# Fitting a nanobody to an acyl-CoA thioesterase

A histidine on a helix of the target, an acyl-CoA thioesterase from Actinomycetospora, lies between two nonpolar strand residues and a pair of aspartates. The binder is a nanobody that meets this mixed surface with its three CDR loops and part of its framework. All structures and binding effects here come from computer prediction, not laboratory testing.

Target sequence: MSDDDYVHWQDVTTRWNDDDIYGHLNNVVHHDIMDSVVNRWMIEHGCLDPHHGDTVGLVKQVHCEYRAQAGFPDVVSVGLRVGELGRTSVRFELGMRRGDGELFFEGTFTQAFVDRASEETVPIEGERRAALETLLVSPS

Starting nanobody: EVQLVESGGGLVQAGESLRLSCAASGSISGIRTMGWYRQPPGKQREGVAAIYSGGVTVYAESVKGRFAISKANAKNTVYLQMNSLRPEDTAVYYCKVDILLIDYWGQGTQVTVSS

The two are predicted to dock like this:
């Protein structure tokens, strides 16, 4: 599989002595990285406003494939794309590459957007939709 | 103005069970994830289990099949049922709650498992 199918890449490095994101190779860490990368991208691109927005993400499904080991002192490159963009939900797809270029992890992170107060689904429209479309590998 | 109240730690013998609780209160609209980390003596903090607001759960490999995470949404409380405890599970256990992409941490509760 070609890893150039991912649209956006972020490097994830450790700067904290208490953070086990890179060194411990457990499932909680992989999920934390996926969630952080997705939400950081969304905030930076106007898809989410954690301080003033009434819309929150609801994680519906997570799927993970652990292909190989990675850990300290690896630098992890995280690729991000959108595999499916629906009316109210998005399937993010992530791959994690270690320093030798090998993809050691791939996962999907399916999220619906909902109103925080009512928990009813909110359609993905406007600037939010336009931003997510920049990550879409299979445009309409 | 987020408050996390942890309970349920203590001293037990190997093979016994404990149940940890963490109740969140205050400015808690928008909880995304609740979970548990632990710090064994002289070691780095490590993830134990997490549960997303939609019910998806994640476990560290070392605790799969022995620990179960659950939540009570009406109480904004996360639980960790710890069965078949081993001396290597000895650690300070910390609740972590992600509210609007900000992590809040509890003060920790000690779990000690004697052989």
């Amino acid at each position: 599989m070609s890893d150039d199918d991912y649209v956006h890449w972020q490097d994830v490095t450790t700067r904290w002595n208490d953070d086990d994101i890179y060194g411990h190779l457990n499932n909680v860490v992989h999920h934390d990285i996926m969630d952080s990368v997705v939400n950081r991208w969304m905030i930076e691109h106007g898809c989410l406003d954690p301080h003033h927005g009434d819309t929150v993400g609801l994680v519906k499904q997570v799927h993970c494939e652990y292909r190989a080991q990675a850990g300290f002192p690896d630098v992890v490159s995280v690729g991000l794309r959108v595999g499916e963009l629906g009316r109210t939900s998005v399937r993010f797809e992530l791959g994690m590459r270690r320093g030798d270029g090998e993809l050691f992890f791939e996962g999907t992170f399916t999220q619906a957007f909902v109103d925080r107060a009512s928990e009813e689904t909110v359609p993905i429209e406007g600037e939010r939709r336009a931003a997510l479309e920049t990550l879409l590998v299979s445009p309409s | 103005e987020v408050q996390l109240v942890e309970s349920g730690g203590g001293l037990v013998q190997a093979g016994e069970s404990l149940r940890l609780s963490c109740a969140a209160s205050g400015s808690i609209s928008g909880i995304r994830t609740m979970g548990w980390y632990r710090q064994p003596p002289g070691k780095q903090r490590e993830g134990v289990a997490a549960i997303y607001s939609g019910g998806v759960t994640v476990y560290a490999e070392s605790v799969k099949g022995r620990f179960a995470i659950s939540k009570a949404n009406a109480k904004n409380t996360v639980y960790l049922q710890m069965n078949s405890l081993r001396p290597e599970d000895t650690a300070v256990y910390y609740c972590k709650v992600d509210i609007l992409l900000i992590d809040y941490w509890g003060q920790g509760t000690q779990v000690t498992v004697s052989s």

Residues are numbered sequentially along each chain, not by an antibody scheme. Each variant is made from the current lead, initially the starting nanobody, and compared with it.

## 1. Y52S+Y59S+K96R

The binder's Tyr52, in CDR2, hydrogen-bonds to target His31 and rests against Val59 and Phe109. Binder Tyr59 makes a backbone hydrogen bond to target Asn27, and binder Lys96 forms a salt bridge with target Asp32. Do these substitutions leave predicted binding better or worse?

Worse. The variant cannot be placed reliably on the target. Losing the aromatic ring at 52 is a plausible cause, but the three effects cannot be separated.

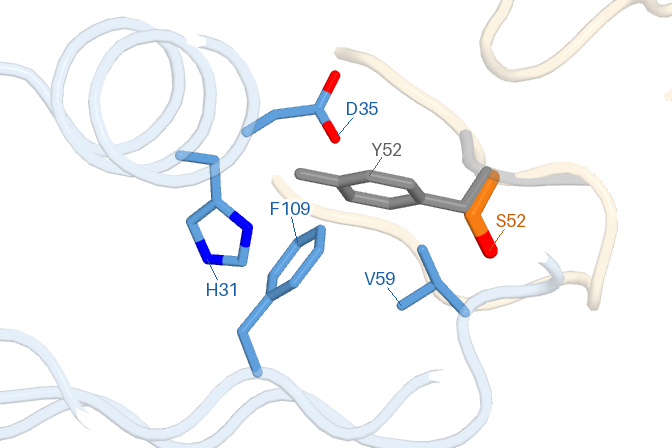
Y52S laid onto the earlier pose beside target His31, Val59 and Phe109, with the old side chain gray, the new one orange and target residues blue. Only one of the repeated predictions is pictured each time, with dashes for its possible hydrogen bonds; the discussion ignores those that don't recur across predictions.

## 2. Y59N

Binder Tyr59, in CDR2, holds target Asn27 through its backbone. Is predicted binding gained or reduced with Y59N?

Neither; it is about unchanged, and the lead stays. Asparagine keeps the backbone bond, which suggests that the tyrosine ring contributes little.

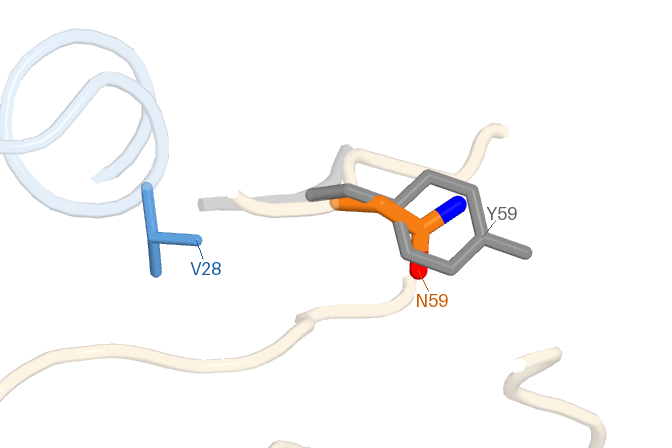
Y59N near target Val28.

## 3. V58M

Binder Val58, in CDR2, nestles against target Asn27, Val28 and His31. Does modelled binding survive V58M intact?

No, it weakens, and no dependable pose emerges. Methionine is also nonpolar, but it may be too long for the space valine fills.

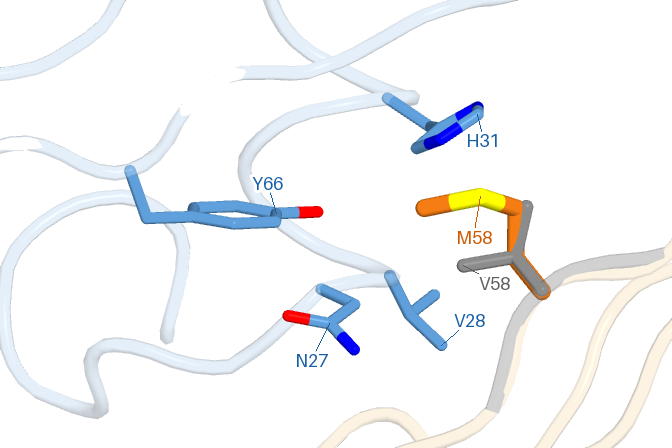
V58M laid onto the earlier pose beside target Asn27, Val28 and His31.

## 4. L101S

Binder Leu101, in CDR3, leans on target Asn39 and Ile43. With L101S, is predicted binding tightened or loosened?

Seemingly neither, so the lead stays. Serine only grazes Asn39, while binder Tyr52 engages target His31 more fully. Either the leucine contact is dispensable or that gain offsets its loss.

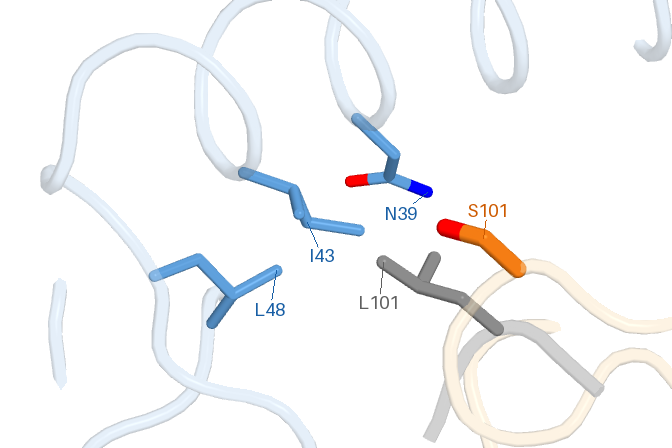
L101S beside target Asn39 and Ile43.

## 5. R32H

Binder Arg32, in CDR1, forms a salt bridge with target Asp35. Would R32H be expected to make binding worse or better?

Better, and this variant becomes the current lead. Histidine hydrogen-bonds to Asp35 and lies against it, and binder Tyr52 now touches that aspartate too. A close fit here appears to be worth more than a long, flexible, charged side chain.

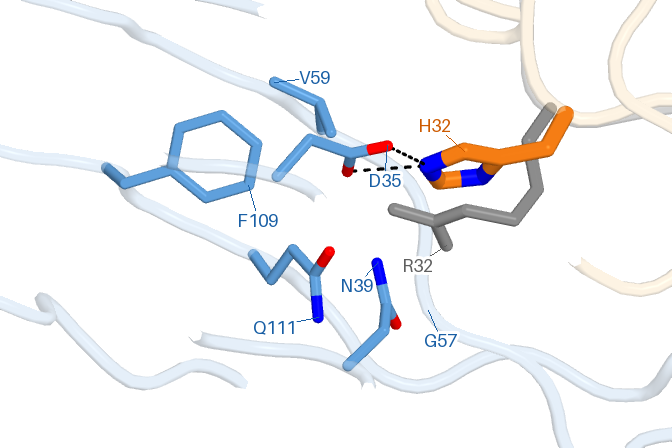
R32H among target Asp35, Asn39, Gly57 and Val59.

## 6. T33I

Binder Thr33, in CDR1, has no steady contact with the target. What does T33I do to the modelled interaction?

It tightens it, and T33I joins R32H in the lead. Isoleucine settles against target His31 and Asp35. Binder His32 also reaches target Asn39 and Gly57, although binder Leu101 loses touch with target Asn39 and Pro50. The larger nonpolar side chain probably fills a gap along the helix, where even polar residues offer carbon surfaces to lean on.

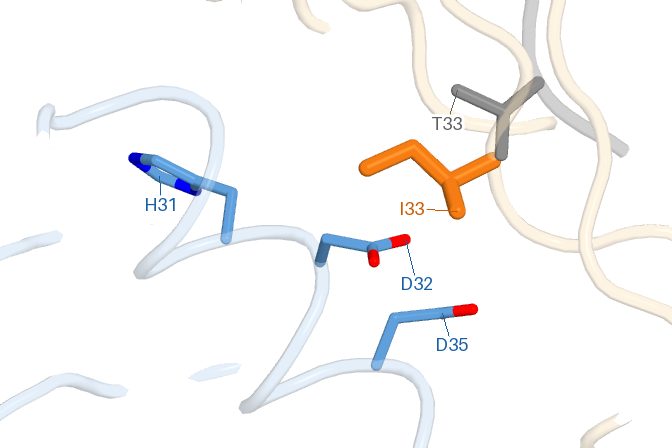
T33I beside target His31, Asp32 and Asp35.

## 7. I28A+H32L+Y59N

Binder Ile28, in CDR1, makes no lasting contact. Binder His32 hydrogen-bonds to target Asp35, Asn39 and Gln111 and touches Gly57 and Val59, while binder Tyr59 has its backbone bond to target Asn27. Is predicted binding better or worse with these substitutions?

Better, and all three enter the lead. In the binder, Ala28 stays clear of the target, Asn59 keeps the backbone bond, and Leu32 retains only contact with target Asn39. Binder Ile33 gains contact with target Asp32 and a backbone hydrogen bond to Asp35, and framework Tyr37 meets target Tyr22, though binder Gln44, Ser53 and Gly54 lose some contacts. CDR1 may be seated better, but no single substitution can take the credit.

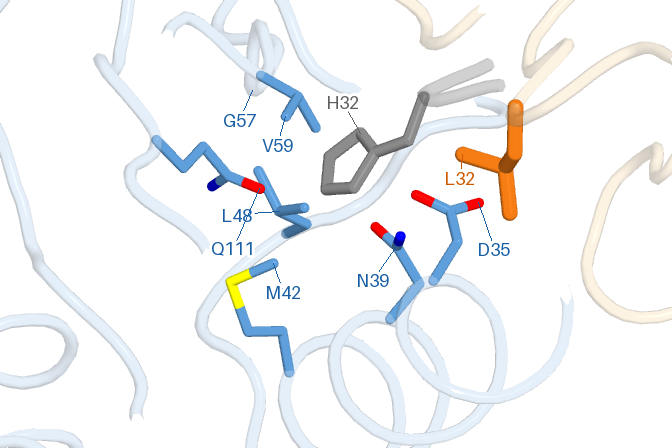
H32L among target Asp35, Asn39, Val59 and Gln111.

## 8. L32I

Binder Leu32 rests against target Asn39. Is computed binding gained or reduced with its isomer, isoleucine?

Greatly reduced. Isoleucine still touches Asn39, but the neighboring Ile33 loses its hold on target His31, Asp32 and Asp35. Unlike arginine, histidine and leucine, isoleucine branches right next to the backbone, which may push the loop out of position.

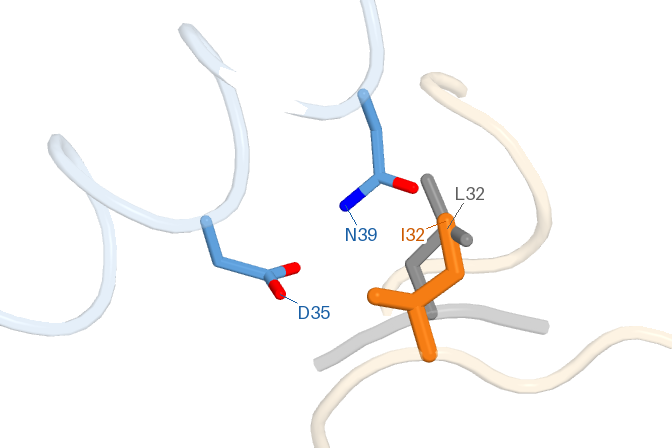
L32I beside target Asp35 and Asn39.

## 9. G54N

Binder Gly54, in CDR2, just brushes target Leu58 and Val59. Does predicted binding survive G54N intact?

No, it weakens sharply, and the variant finds no reliable placement. There may be no room for a side chain against the target strand, or the turn may need glycine's flexibility.

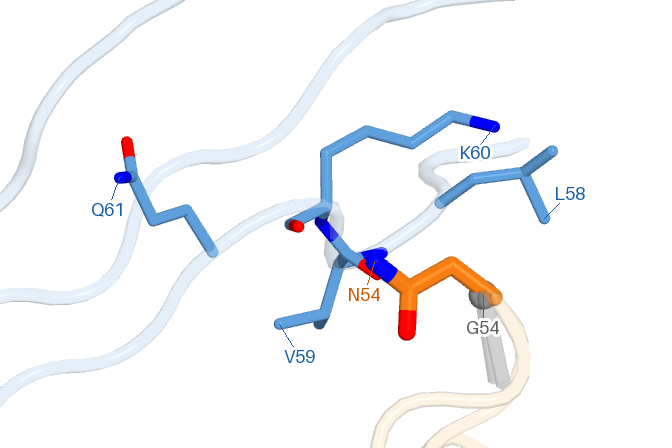
G54N laid onto the earlier pose beside target Leu58, Val59 and Lys60.

## 10. S29L

Binder Ser29, in CDR1, makes glancing contact with target His51. With S29L, is modelled binding tightened or loosened?

Much loosened, by the look of it. Leucine reaches target Arg116 and binder Gln44 picks up target Trp16. However, binder Ile33 loses its Asp32 contact and its backbone bond to Asp35 on the target, and binder Tyr37 leaves target Tyr22. Added bulk at the rim seems to shift the nanobody away from more valuable contacts.

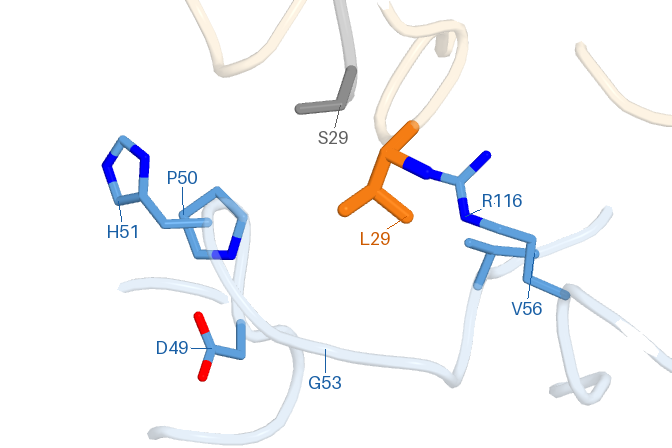
S29L near target Pro50, His51 and Arg116.

## 11. D98E

Binder Asp98, in CDR3, sits close to the like charge of target Asp35. Would D98E make predicted binding worse or better?

Far worse. Glutamate gains a hydrogen bond to target Ser36, but its charge now lies near both Asp32 and Asp35, and binder Tyr37 loses target Tyr22. The added repulsion probably outweighs the new bond.

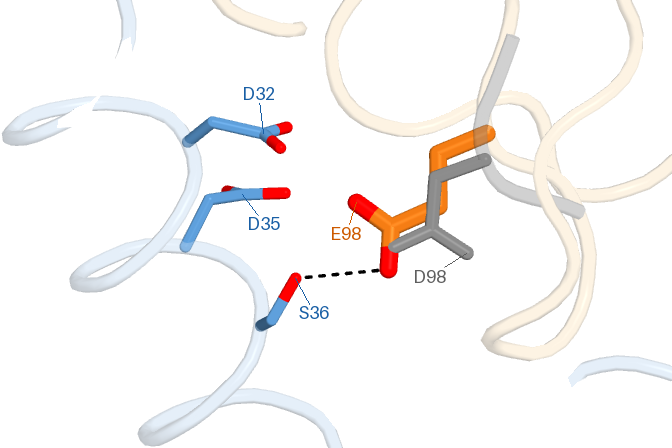
D98E beside target Asp32, Asp35 and Ser36.

## 12. Y52Q+K96R+L101V

Binder Tyr52 hydrogen-bonds to target His31 and also lies against Asp35, Val59, Val62 and Phe109. Binder Lys96 bonds to target Tyr22 and Asp32, and binder Leu101 touches target Asn39, Arg40 and Ile43. What do these substitutions do to the predicted interaction?

They loosen it greatly, leaving no trustworthy pose. Glutamine can form hydrogen bonds but lacks tyrosine's broad ring, making Y52Q a suspect, though the other substitutions may share the blame.

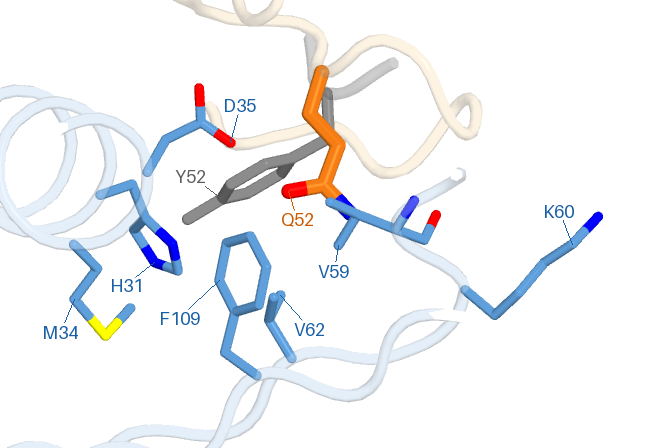
Y52Q laid onto the earlier pose among target His31, Val59, Val62 and Phe109.

## 13. G54L+V58T+L100Q

Binder Gly54 skims target Leu58 and Val59, and binder Val58 touches target Val28 and His31. In CDR3, Leu100 rests on target Pro50 and His51. Do these substitutions leave computed binding better or worse?

Much worse, with no credible placement. The variant adds bulk at 54, where asparagine alone is poorly tolerated, and makes two nonpolar side chains polar. Any of these could contribute.

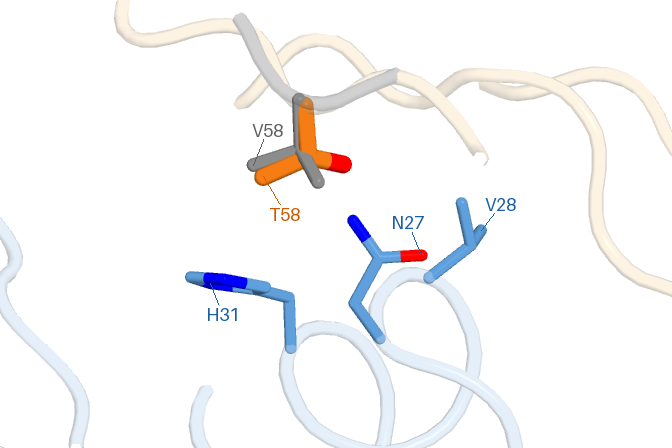
V58T laid onto the earlier pose beside target Asn27, Val28 and His31.

## 14. K96R

Binder Lys96, in CDR3, pairs with target Asp32 and hydrogen-bonds to target Tyr22. Is predicted binding gained or reduced with K96R alone?

Reduced. Arginine keeps the salt bridge and presses against Asp32, but the Tyr22 bond disappears. Lysine's compact tip apparently serves both partners better. This substitution may also account for part of the losses in variants 1 and 12.

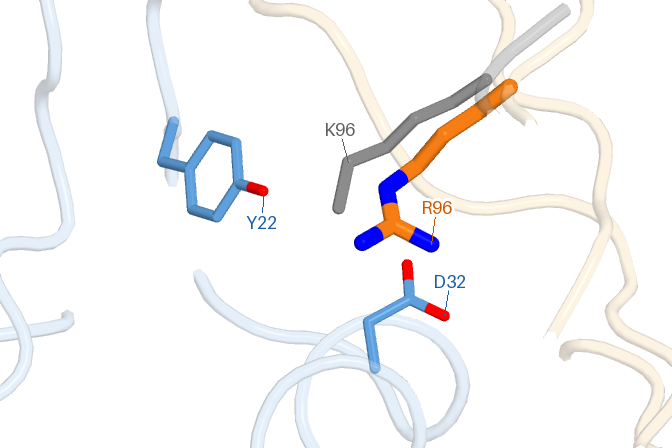
K96R beside target Tyr22 and Asp32.

## 15. S29R+I33Y+G55V

Binder Ser29 grazes target His51, and Gly55 in CDR2 grazes target Val59. Binder Ile33 fits against target His31, Asp32 and Asp35, with a backbone bond to the last. Does modelled binding survive these substitutions intact?

No, it weakens greatly, and the pose becomes uncertain. All three side chains grow, so crowding is plausible, but its location cannot be pinned down.

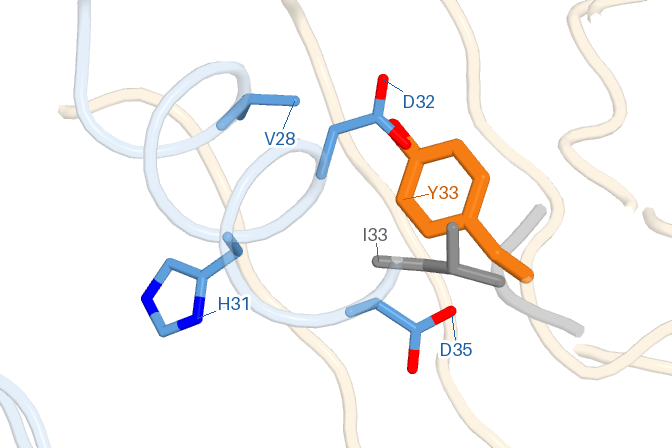
I33Y laid onto the earlier pose beside target His31, Asp32 and Asp35.

## 16. S53N+G55N+V58N

In CDR2, Ser53 hydrogen-bonds to the backbone of target Gly57 and Val59, Gly55 lightly touches that valine, and Val58 meets target Val28 and His31. With asparagine at all three positions, is predicted binding tightened or loosened?

Greatly loosened, it appears, and no convincing pose remains. The substitutions may crowd the target strand and spoil the nonpolar contact at 58, but their separate effects are unknown.

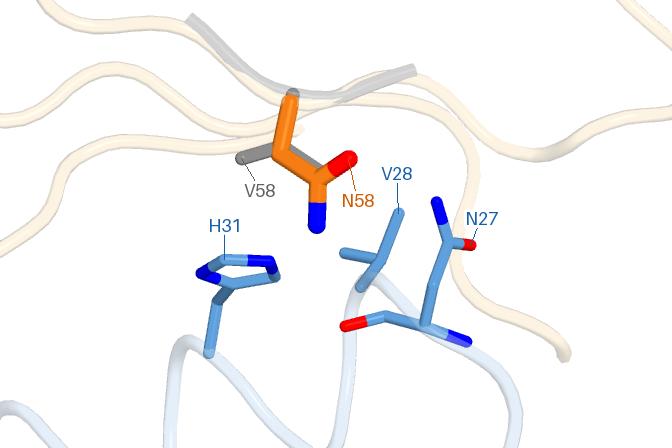
V58N laid onto the earlier pose beside target Asn27, Val28 and His31.

## The resulting design

The best design is variant 7, which differs from the start by I28A+R32L+T33I+Y59N. It is predicted to bind far better than the starting nanobody, and its interface is modelled with confidence.

Final sequence: EVQLVESGGGLVQAGESLRLSCAASGSASGILIMGWYRQPPGKQREGVAAIYSGGVTVNAESVKGRFAISKANAKNTVYLQMNSLRPEDTAVYYCKVDILLIDYWGQGTQVTVSS

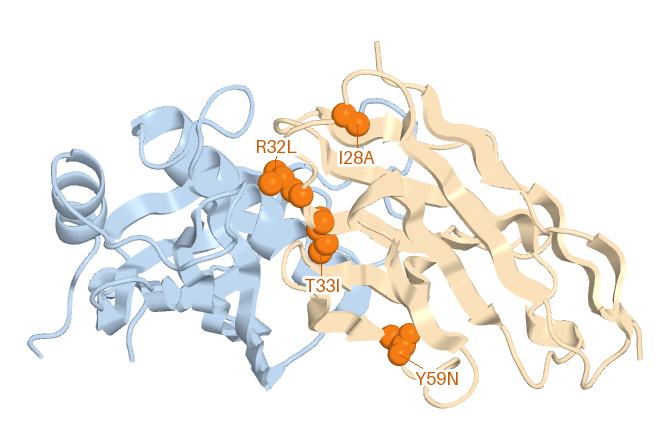
The whole final complex, with the target pale blue, the binder pale orange and the side chains that differ from the start as orange spheres.

## What this target wants from a binder

The predictions favor close-fitting side chains around the target helix bearing His31, Asp32 and Asp35. On the binder, isoleucine at 33 covers this stretch, and compact valine at 58 meets target Val28 and His31. Tyr52 spans from the helix to target Val59, Val62 and Phe109, although it is never replaced on its own. Lysine at 96 is preferred to arginine, probably because it reaches both Asp32 and Tyr22 of the target.

At binder position 32, shape seems to matter more than charge: histidine outperforms arginine, and leucine far outperforms isoleucine. The predictions also favor small residues at the margins, notably Ser29 and Gly54. Positions 59 and 101 look more forgiving, at least in the starting design.

The changes they disfavor are branching next to the backbone at 32, added bulk at 29, 54 or 58, and a longer acidic side chain at 98 that reaches toward the target's aspartates.